# Nanobody variants against TusB from Thalassolituus

The target was TusB, a sulfurtransferase complex subunit from *Thalassolituus*.

Target sequence: MILHQILSGKTQTLTDLSTVINPHDGLMLIGDGCYQISNRKLTAMTSNIFARTQDVDCRGLANLAQEIDLKLINDAEWVGLTLRFNKVVSWK

Starting nanobody: EVQLVESGGGLVQPGGSLRLSCAASGFDIDYTRMSWVRQAPGKGLEWVATIYEDGDSTDYVDSVKGRFTISRDNAKKSLYLQMNSLRAEDTAVYYCAALVLINGRPSEYQNYRGQGTLVTVSS

Predicted structure:
Amino acid sequence: MILHQILSGKTQTLTDLSTVINPHDGLMLIGDGCYQISNRKLTAMTSNIFARTQDVDCRGLANLAQEIDLKLINDAEWVGLTLRFNKVVSWK
Amino acid sequence: EVQLVESGGGLVQPGGSLRLSCAASGFDIDYTRMSWVRQAPGKGLEWVATIYEDGDSTDYVDSVKGRFTISRDNAKKSLYLQMNSLRAEDTAVYYCAALVLINGRPSEYQNYRGQGTLVTVSS
Repeated sequence: MILHQILSGKTQTLTDLSTVINPHDGLMLIGDGCYQISNRKLTAMTSNIFARTQDVDCRGLANLAQEIDLKLINDAEWVGLTLRFNKVVSWK
Repeated sequence: EVQLVESGGGLVQPGGSLRLSCAASGFDIDYTRMSWVRQAPGKGLEWVATIYEDGDSTDYVDSVKGRFTISRDNAKKSLYLQMNSLRAEDTAVYYCAALVLINGRPSEYQNYRGQGTLVTVSS
């Protein structure tokens, strides 16, 4: 199982990710990657979707985040999340 | 070859102290996120503490804040966990873990975990 960390809001990033992600993988939205909340492909790839609360809030995305099956997590929870996966891959 | 070898576990009374060590080899410890995780009997893995890639920033699970201190000695290639004011609920096998960079494009990290060291807190 791989945790995919998304740091980019570019549509191409999710398109590239969709070619390699498995349904049991995790997906973590960080920084500008939180803009992917509005991308309809997001929830189709996996049900294990997380985002950094601070990054969502400072971008005004909290209402959009509540509309999809996504868990907002703090930095301590994020560290614990990374430890649950064999690999962590960052997409910039 | 990445290796993580924990030591320093043992039997200790409540309120006592232990210092765990983790000898690391096969990667650059200086810029690697390292953590302690633990597994109590019959339970899943629980994250305990992390020292981040910058070597100065640390974070802890709430139940150990103020009692445990994670540290690193880069010259000795060792990670430490100083555990004070130990409680029965701290009884667990403690594992050293490292998130090791294996590819830079994209940034890809592999999680490694040692064999563990047993800490028993009992009167």

The site comprised a helical stretch (Asp75 to Leu83), a loop (Phe85, Asn86), a strand (Lys87 to Ser90) and nearby Lys92. The nanobody's framework, CDR1 and CDR2 covered the helix, while CDR3 followed the strand. Numbering is sequential along each chain, without an antibody scheme. All structures and outcomes were computed rather than measured.

Each candidate was compared with its parent sequence, the best design at that point.

## 1. Ile102→Leu/Tyr109→His

In CDR3, Ile102 grazed target Lys87, and Tyr109 paired backbones with target Val88. The double mutation was predicted to be binding-neutral. Both contacts persisted, with some packing shifts elsewhere. Backbone hydrogen bonds need no particular side chain, which may explain why histidine was tolerated.

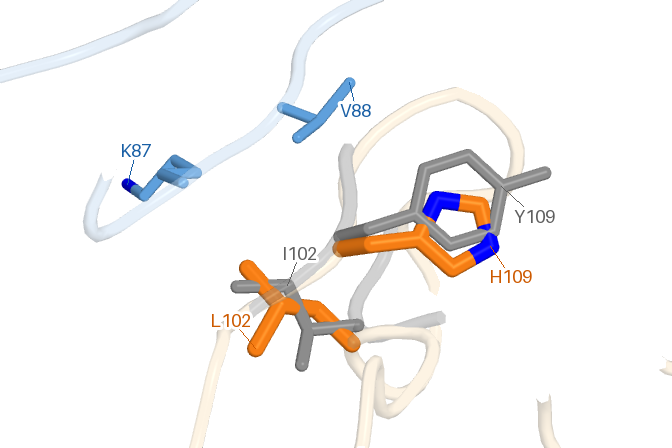
Ile102→Leu/Tyr109→His, with old side chains in gray, new ones in orange, and target Lys87 and Val88 in blue. Dashes in these pictures mark polar contacts in a single prediction; the text follows the consensus of the predictions, so the two can differ.

## 2. Gln110→Glu

Gln110 in CDR3 hydrogen-bonded to the backbone of target Asn86 and rested against Lys87. With glutamate there, predicted binding stayed put. Glu110 only brushed Asn86, and binder Glu108 lost its salt bridge to Lys87, suggesting that these contacts were dispensable here.

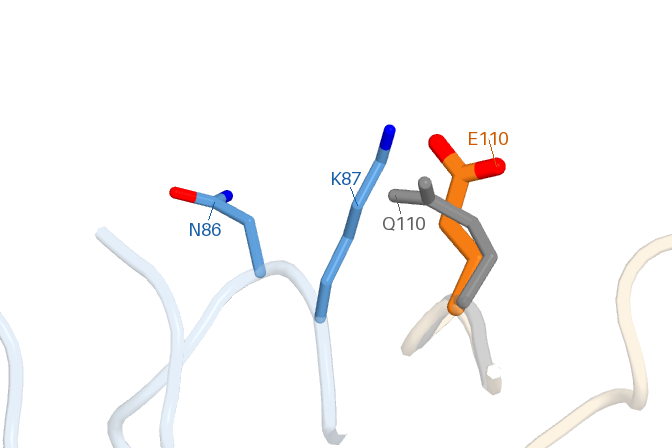
Gln110→Glu beside target Asn86 and Lys87.

## 3. Pro106→Asp

Pro106 in CDR3 lay against target Val89. What aspartate produced was unaltered binding in the prediction. Asp106 made no lasting target contact, so the proline's packing probably contributed little.

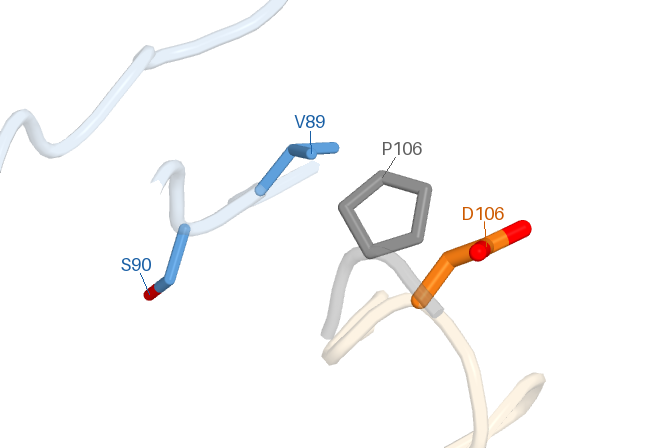
Pro106→Asp with target Val89 and Ser90.

## 4. Tyr52→Lys

Tyr52 in CDR2 packed against Val79 on the target helix. The lysine variant was expected to bind as well as the parent sequence, which remained the starting design. Lys52 only skimmed Val79, suggesting that an aromatic ring was not required.

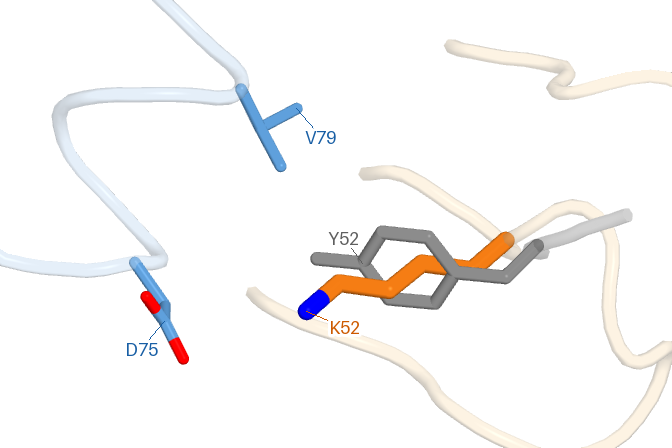
Tyr52→Lys with target Asp75 and Val79.

## 5. Ser107→Glu

Ser107 in CDR3 paired backbones with target Ser90. The computed verdict on glutamate was stabilizing for binding, and this candidate became the parent sequence. Glu107 kept the pairing and formed a salt bridge with target Lys92. That bridge may have helped, although a larger polar side chain might simply have suited the position better than serine.

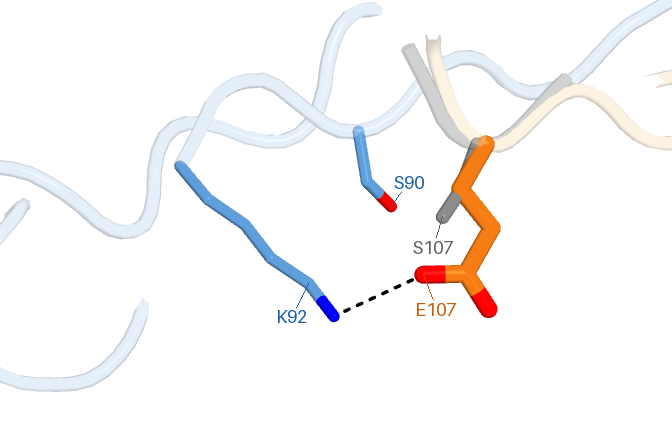
Ser107→Glu beside target Ser90 and Lys92.

## 6. Tyr109→Lys

Tyr109 now packed against target Val88 as well as bonding to its backbone. Lysine was binding-neutral in the prediction and was not kept. The backbone bond survived without the packing. Binder Arg33 and Ile102 gained contacts while Pro106 packing and the Glu108 salt bridge disappeared, changes that may have offset one another.

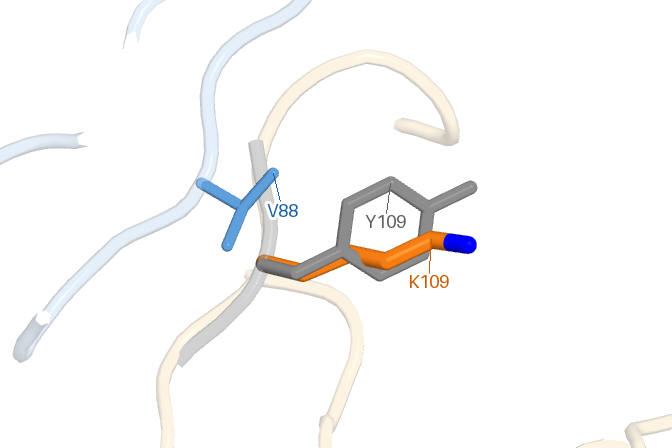
Tyr109→Lys beside target Val88.

## 7. Thr50→Ser

Thr50 in CDR2 sat against target Val79. With serine in its place, predicted binding went down, and threonine stayed. Ser50 scarcely reached the valine. Serine lacks threonine's methyl group, which probably supplied useful nonpolar contact with the helix.

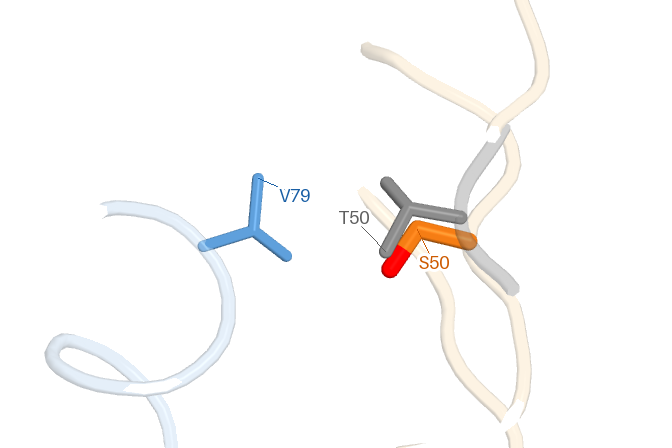
Thr50→Ser beside target Val79.

## 8. Glu107→Tyr/Asn111→Tyr

Glu107 engaged target Ser90 and Lys92, while Asn111, also in CDR3, hydrogen-bonded to the target backbone at Thr82, Phe85 and Asn86. The two tyrosines produced far weaker predicted binding and were dropped. No reliable pose emerged from which to read contacts. A bulky ring plausibly could not replace asparagine's compact amide, but neither mutation was tested alone.

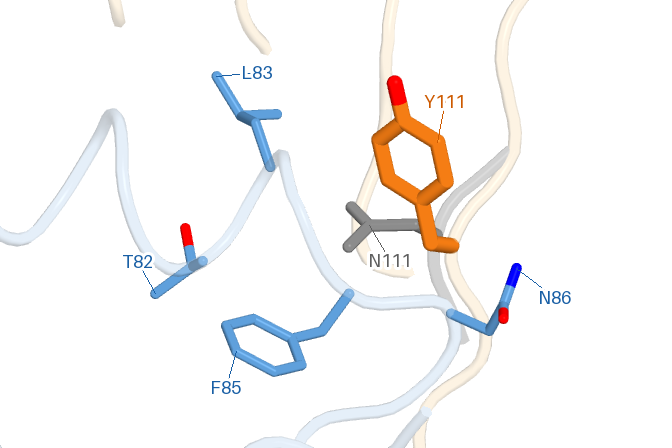
Asn111→Tyr laid onto the parent's pose, with target Thr82, Leu83, Phe85 and Asn86.

## 9. Glu107→Ile/Glu108→Phe

Glu107 and Glu108 formed salt bridges with target Lys92 and Lys87, respectively, and Glu108 also packed against Lys87 and Val89. This variant was expected to bind far less tightly than the parent sequence and was set aside. Its placement on the target was uncertain. Hydrophobic groups probably suited these lysine-flanked positions poorly, though the two effects could not be separated.

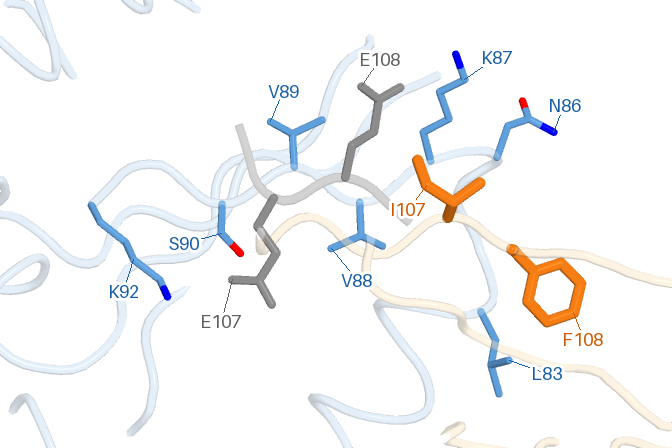
Glu107→Ile/Glu108→Phe laid onto the parent's pose, with target Leu83, Asn86 through Ser90, and Lys92.

## 10. Pro106→Thr/Gln110→Glu

Pro106 touched target Val89, and Gln110 contacted Asn86 and Lys87. The pair was predicted to destabilize binding and was not retained. Thr106 grazed Val89 and Ser90, while Glu110 traded the Asn86 hydrogen bond for a salt bridge to Lys87. Each position had tolerated a single mutation earlier, so the loss could reflect threonine itself, the combination or the changed parent.

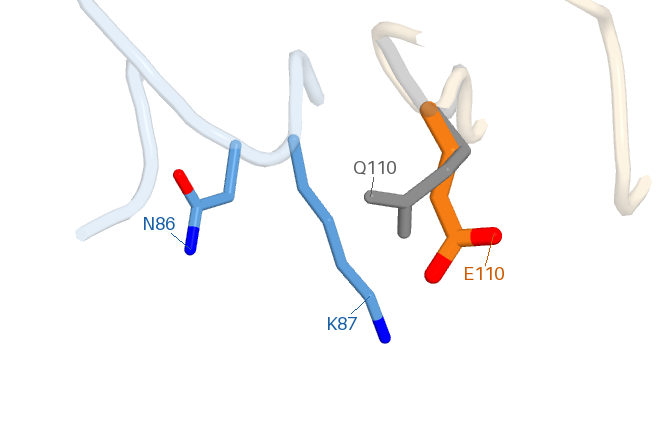
Gln110→Glu with target Asn86 and Lys87.

## 11. Asp59→Ile

Asp59 in CDR2 made only glancing contact with target Ala76. Isoleucine was a predicted gain for binding and was carried forward. Ile59 packed against Asp75 and Ala76, although binder Pro106 lost its Val89 contact. The mutation likely helped by adding nonpolar surface and removing a negative charge near target Asp75.

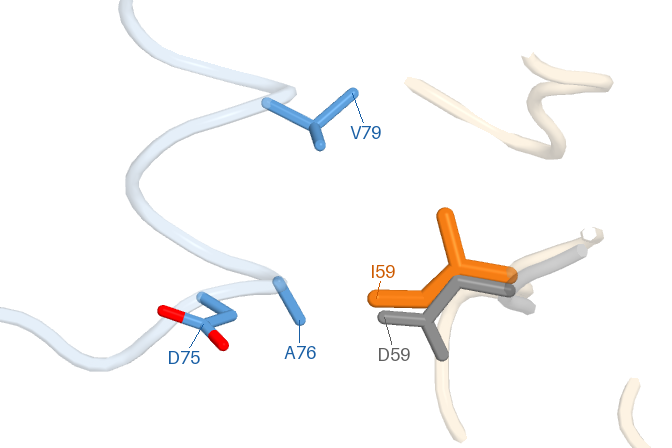
Asp59→Ile with target Asp75, Ala76 and Val79.

## 12. Glu107→Asn

Glu107 paired with and packed against target Ser90, besides bridging to Lys92. With asparagine, predicted binding went up, and Asn107 joined the parent sequence. The Ser90 contacts remained without the salt bridge, so a negative charge was evidently unnecessary. The contacts did not explain the improvement.

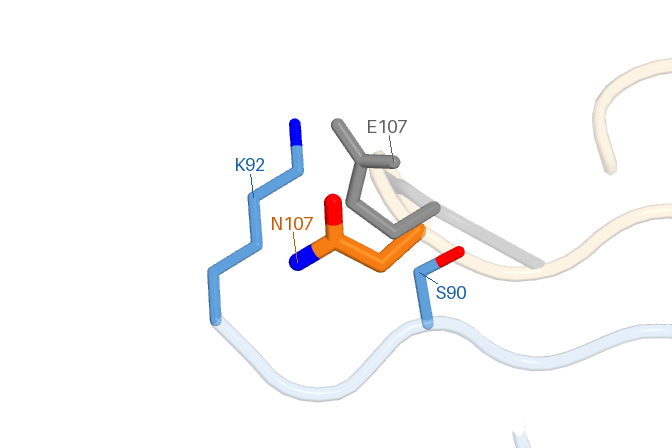
Glu107→Asn beside target Ser90 and Lys92.

## 13. Tyr52→Pro

In this parent, Tyr52 only brushed target Val79. What proline produced was weaker modelled binding, so tyrosine stayed. Pro52 had no stable target contact, and binder Ile59 shifted from Asp75 and Ala76 to Val79. Proline's constrained backbone may have reshaped CDR2.

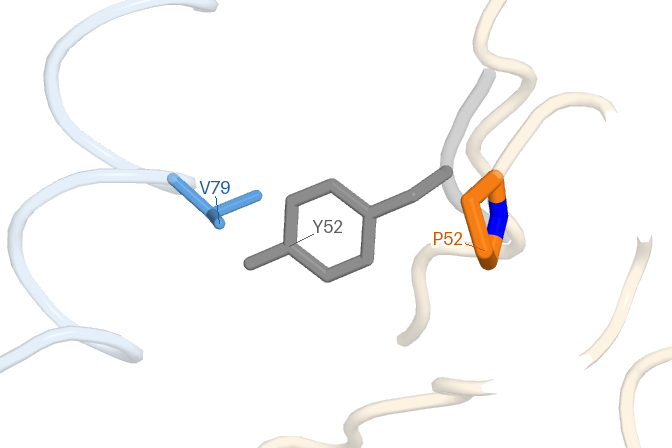
Tyr52→Pro with target Val79.

## 14. Tyr109→Trp/Gln110→Arg

Tyr109 and Gln110 hydrogen-bonded to the target backbone at Val88 and Asn86, respectively. The variant was expected to bind more tightly than the parent sequence and replaced it. Trp109 kept its backbone bond and packed against Val88 and Ser90, while binder Glu108 regained its packing and salt bridge with Lys87. Arg110 lost the Asn86 bond and sat near the like-charged Lys87. Tryptophan's broad ring may have outweighed that repulsion, but neither mutation could be credited alone.

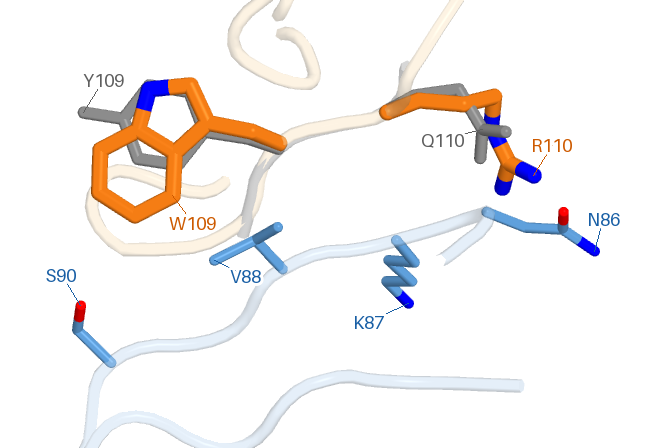
Tyr109→Trp/Gln110→Arg with target Asn86, Lys87, Val88 and Ser90.

## 15. Tyr52→Ile

Tyr52 still had only marginal contact with target Val79. The computed verdict on isoleucine was destabilizing for binding, and it was discarded. Ile52 held no steady contact, binder Arg33 lost its hydrogen bond to target Thr82, and Ile59 left target Asp75. Since lysine had been tolerated and proline had not, branching or constraint near the backbone may have disturbed neighboring residues.

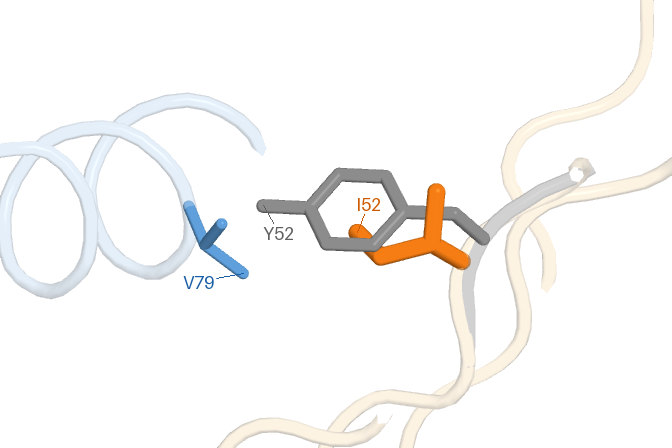
Tyr52→Ile with target Val79.

## 16. Ile59→His

Ile59 rested against target Asp75 and Ala76. Histidine was a predicted loss for binding, and isoleucine stayed. His59 met Val79 instead, and binder Asn111 gained contact with target Leu83. Like aspartate, the polar ring probably fitted this end of the helix less well than an aliphatic side chain.

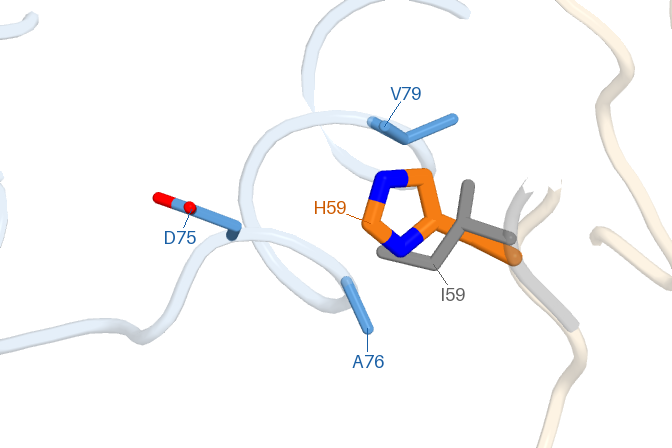
Ile59→His with target Asp75, Ala76 and Val79.

## The best design and what the predictions favor

Candidate 14 was best overall, with far better predicted binding than the start and a confidently modelled interface. It carried Asp59→Ile/Ser107→Asn/Tyr109→Trp/Gln110→Arg.

Final sequence: EVQLVESGGGLVQPGGSLRLSCAASGFDIDYTRMSWVRQAPGKGLEWVATIYEDGDSTIYVDSVKGRFTISRDNAKKSLYLQMNSLRAEDTAVYYCAALVLINGRPNEWRNYRGQGTLVTVSS

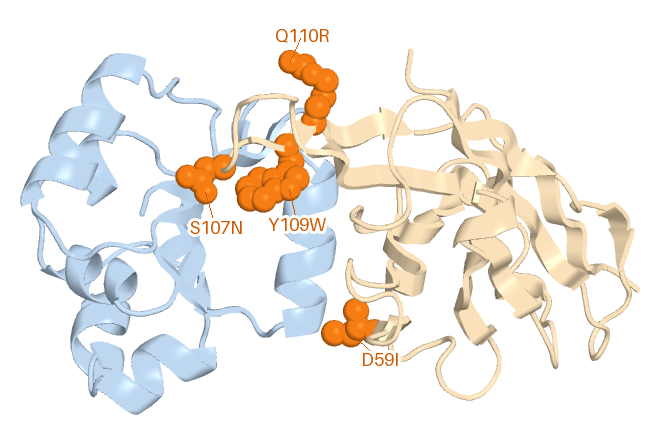
The final complex, with the target pale blue, the binder pale orange and side chains that differ from the start as orange spheres.

Over the target helix, the predictions favor nonpolar packing: binder Trp47 across Ala76, Val79, Gly80 and Leu83, Thr50 against Val79, and Ile59 against Asp75 and Ala76. Binder Ser35 and Arg33 also met this helix, though, like Trp47, they were never varied.

Along the target strand, they favor backbone pairing through binder positions 107 and 109. The preferred arrangement had a neutral amide at 107, Glu108 beside target Lys87, the large aromatic Trp109 together with Arg110, and Asn111 bonding to the target backbone around the loop.

In the binder, the predictions argue against serine at 50, proline or isoleucine at 52, aspartate or histidine at 59, and Thr106 combined with Glu110. Most strongly, they disfavor bulky hydrophobic or aromatic replacements at 107 together with 108 or 111.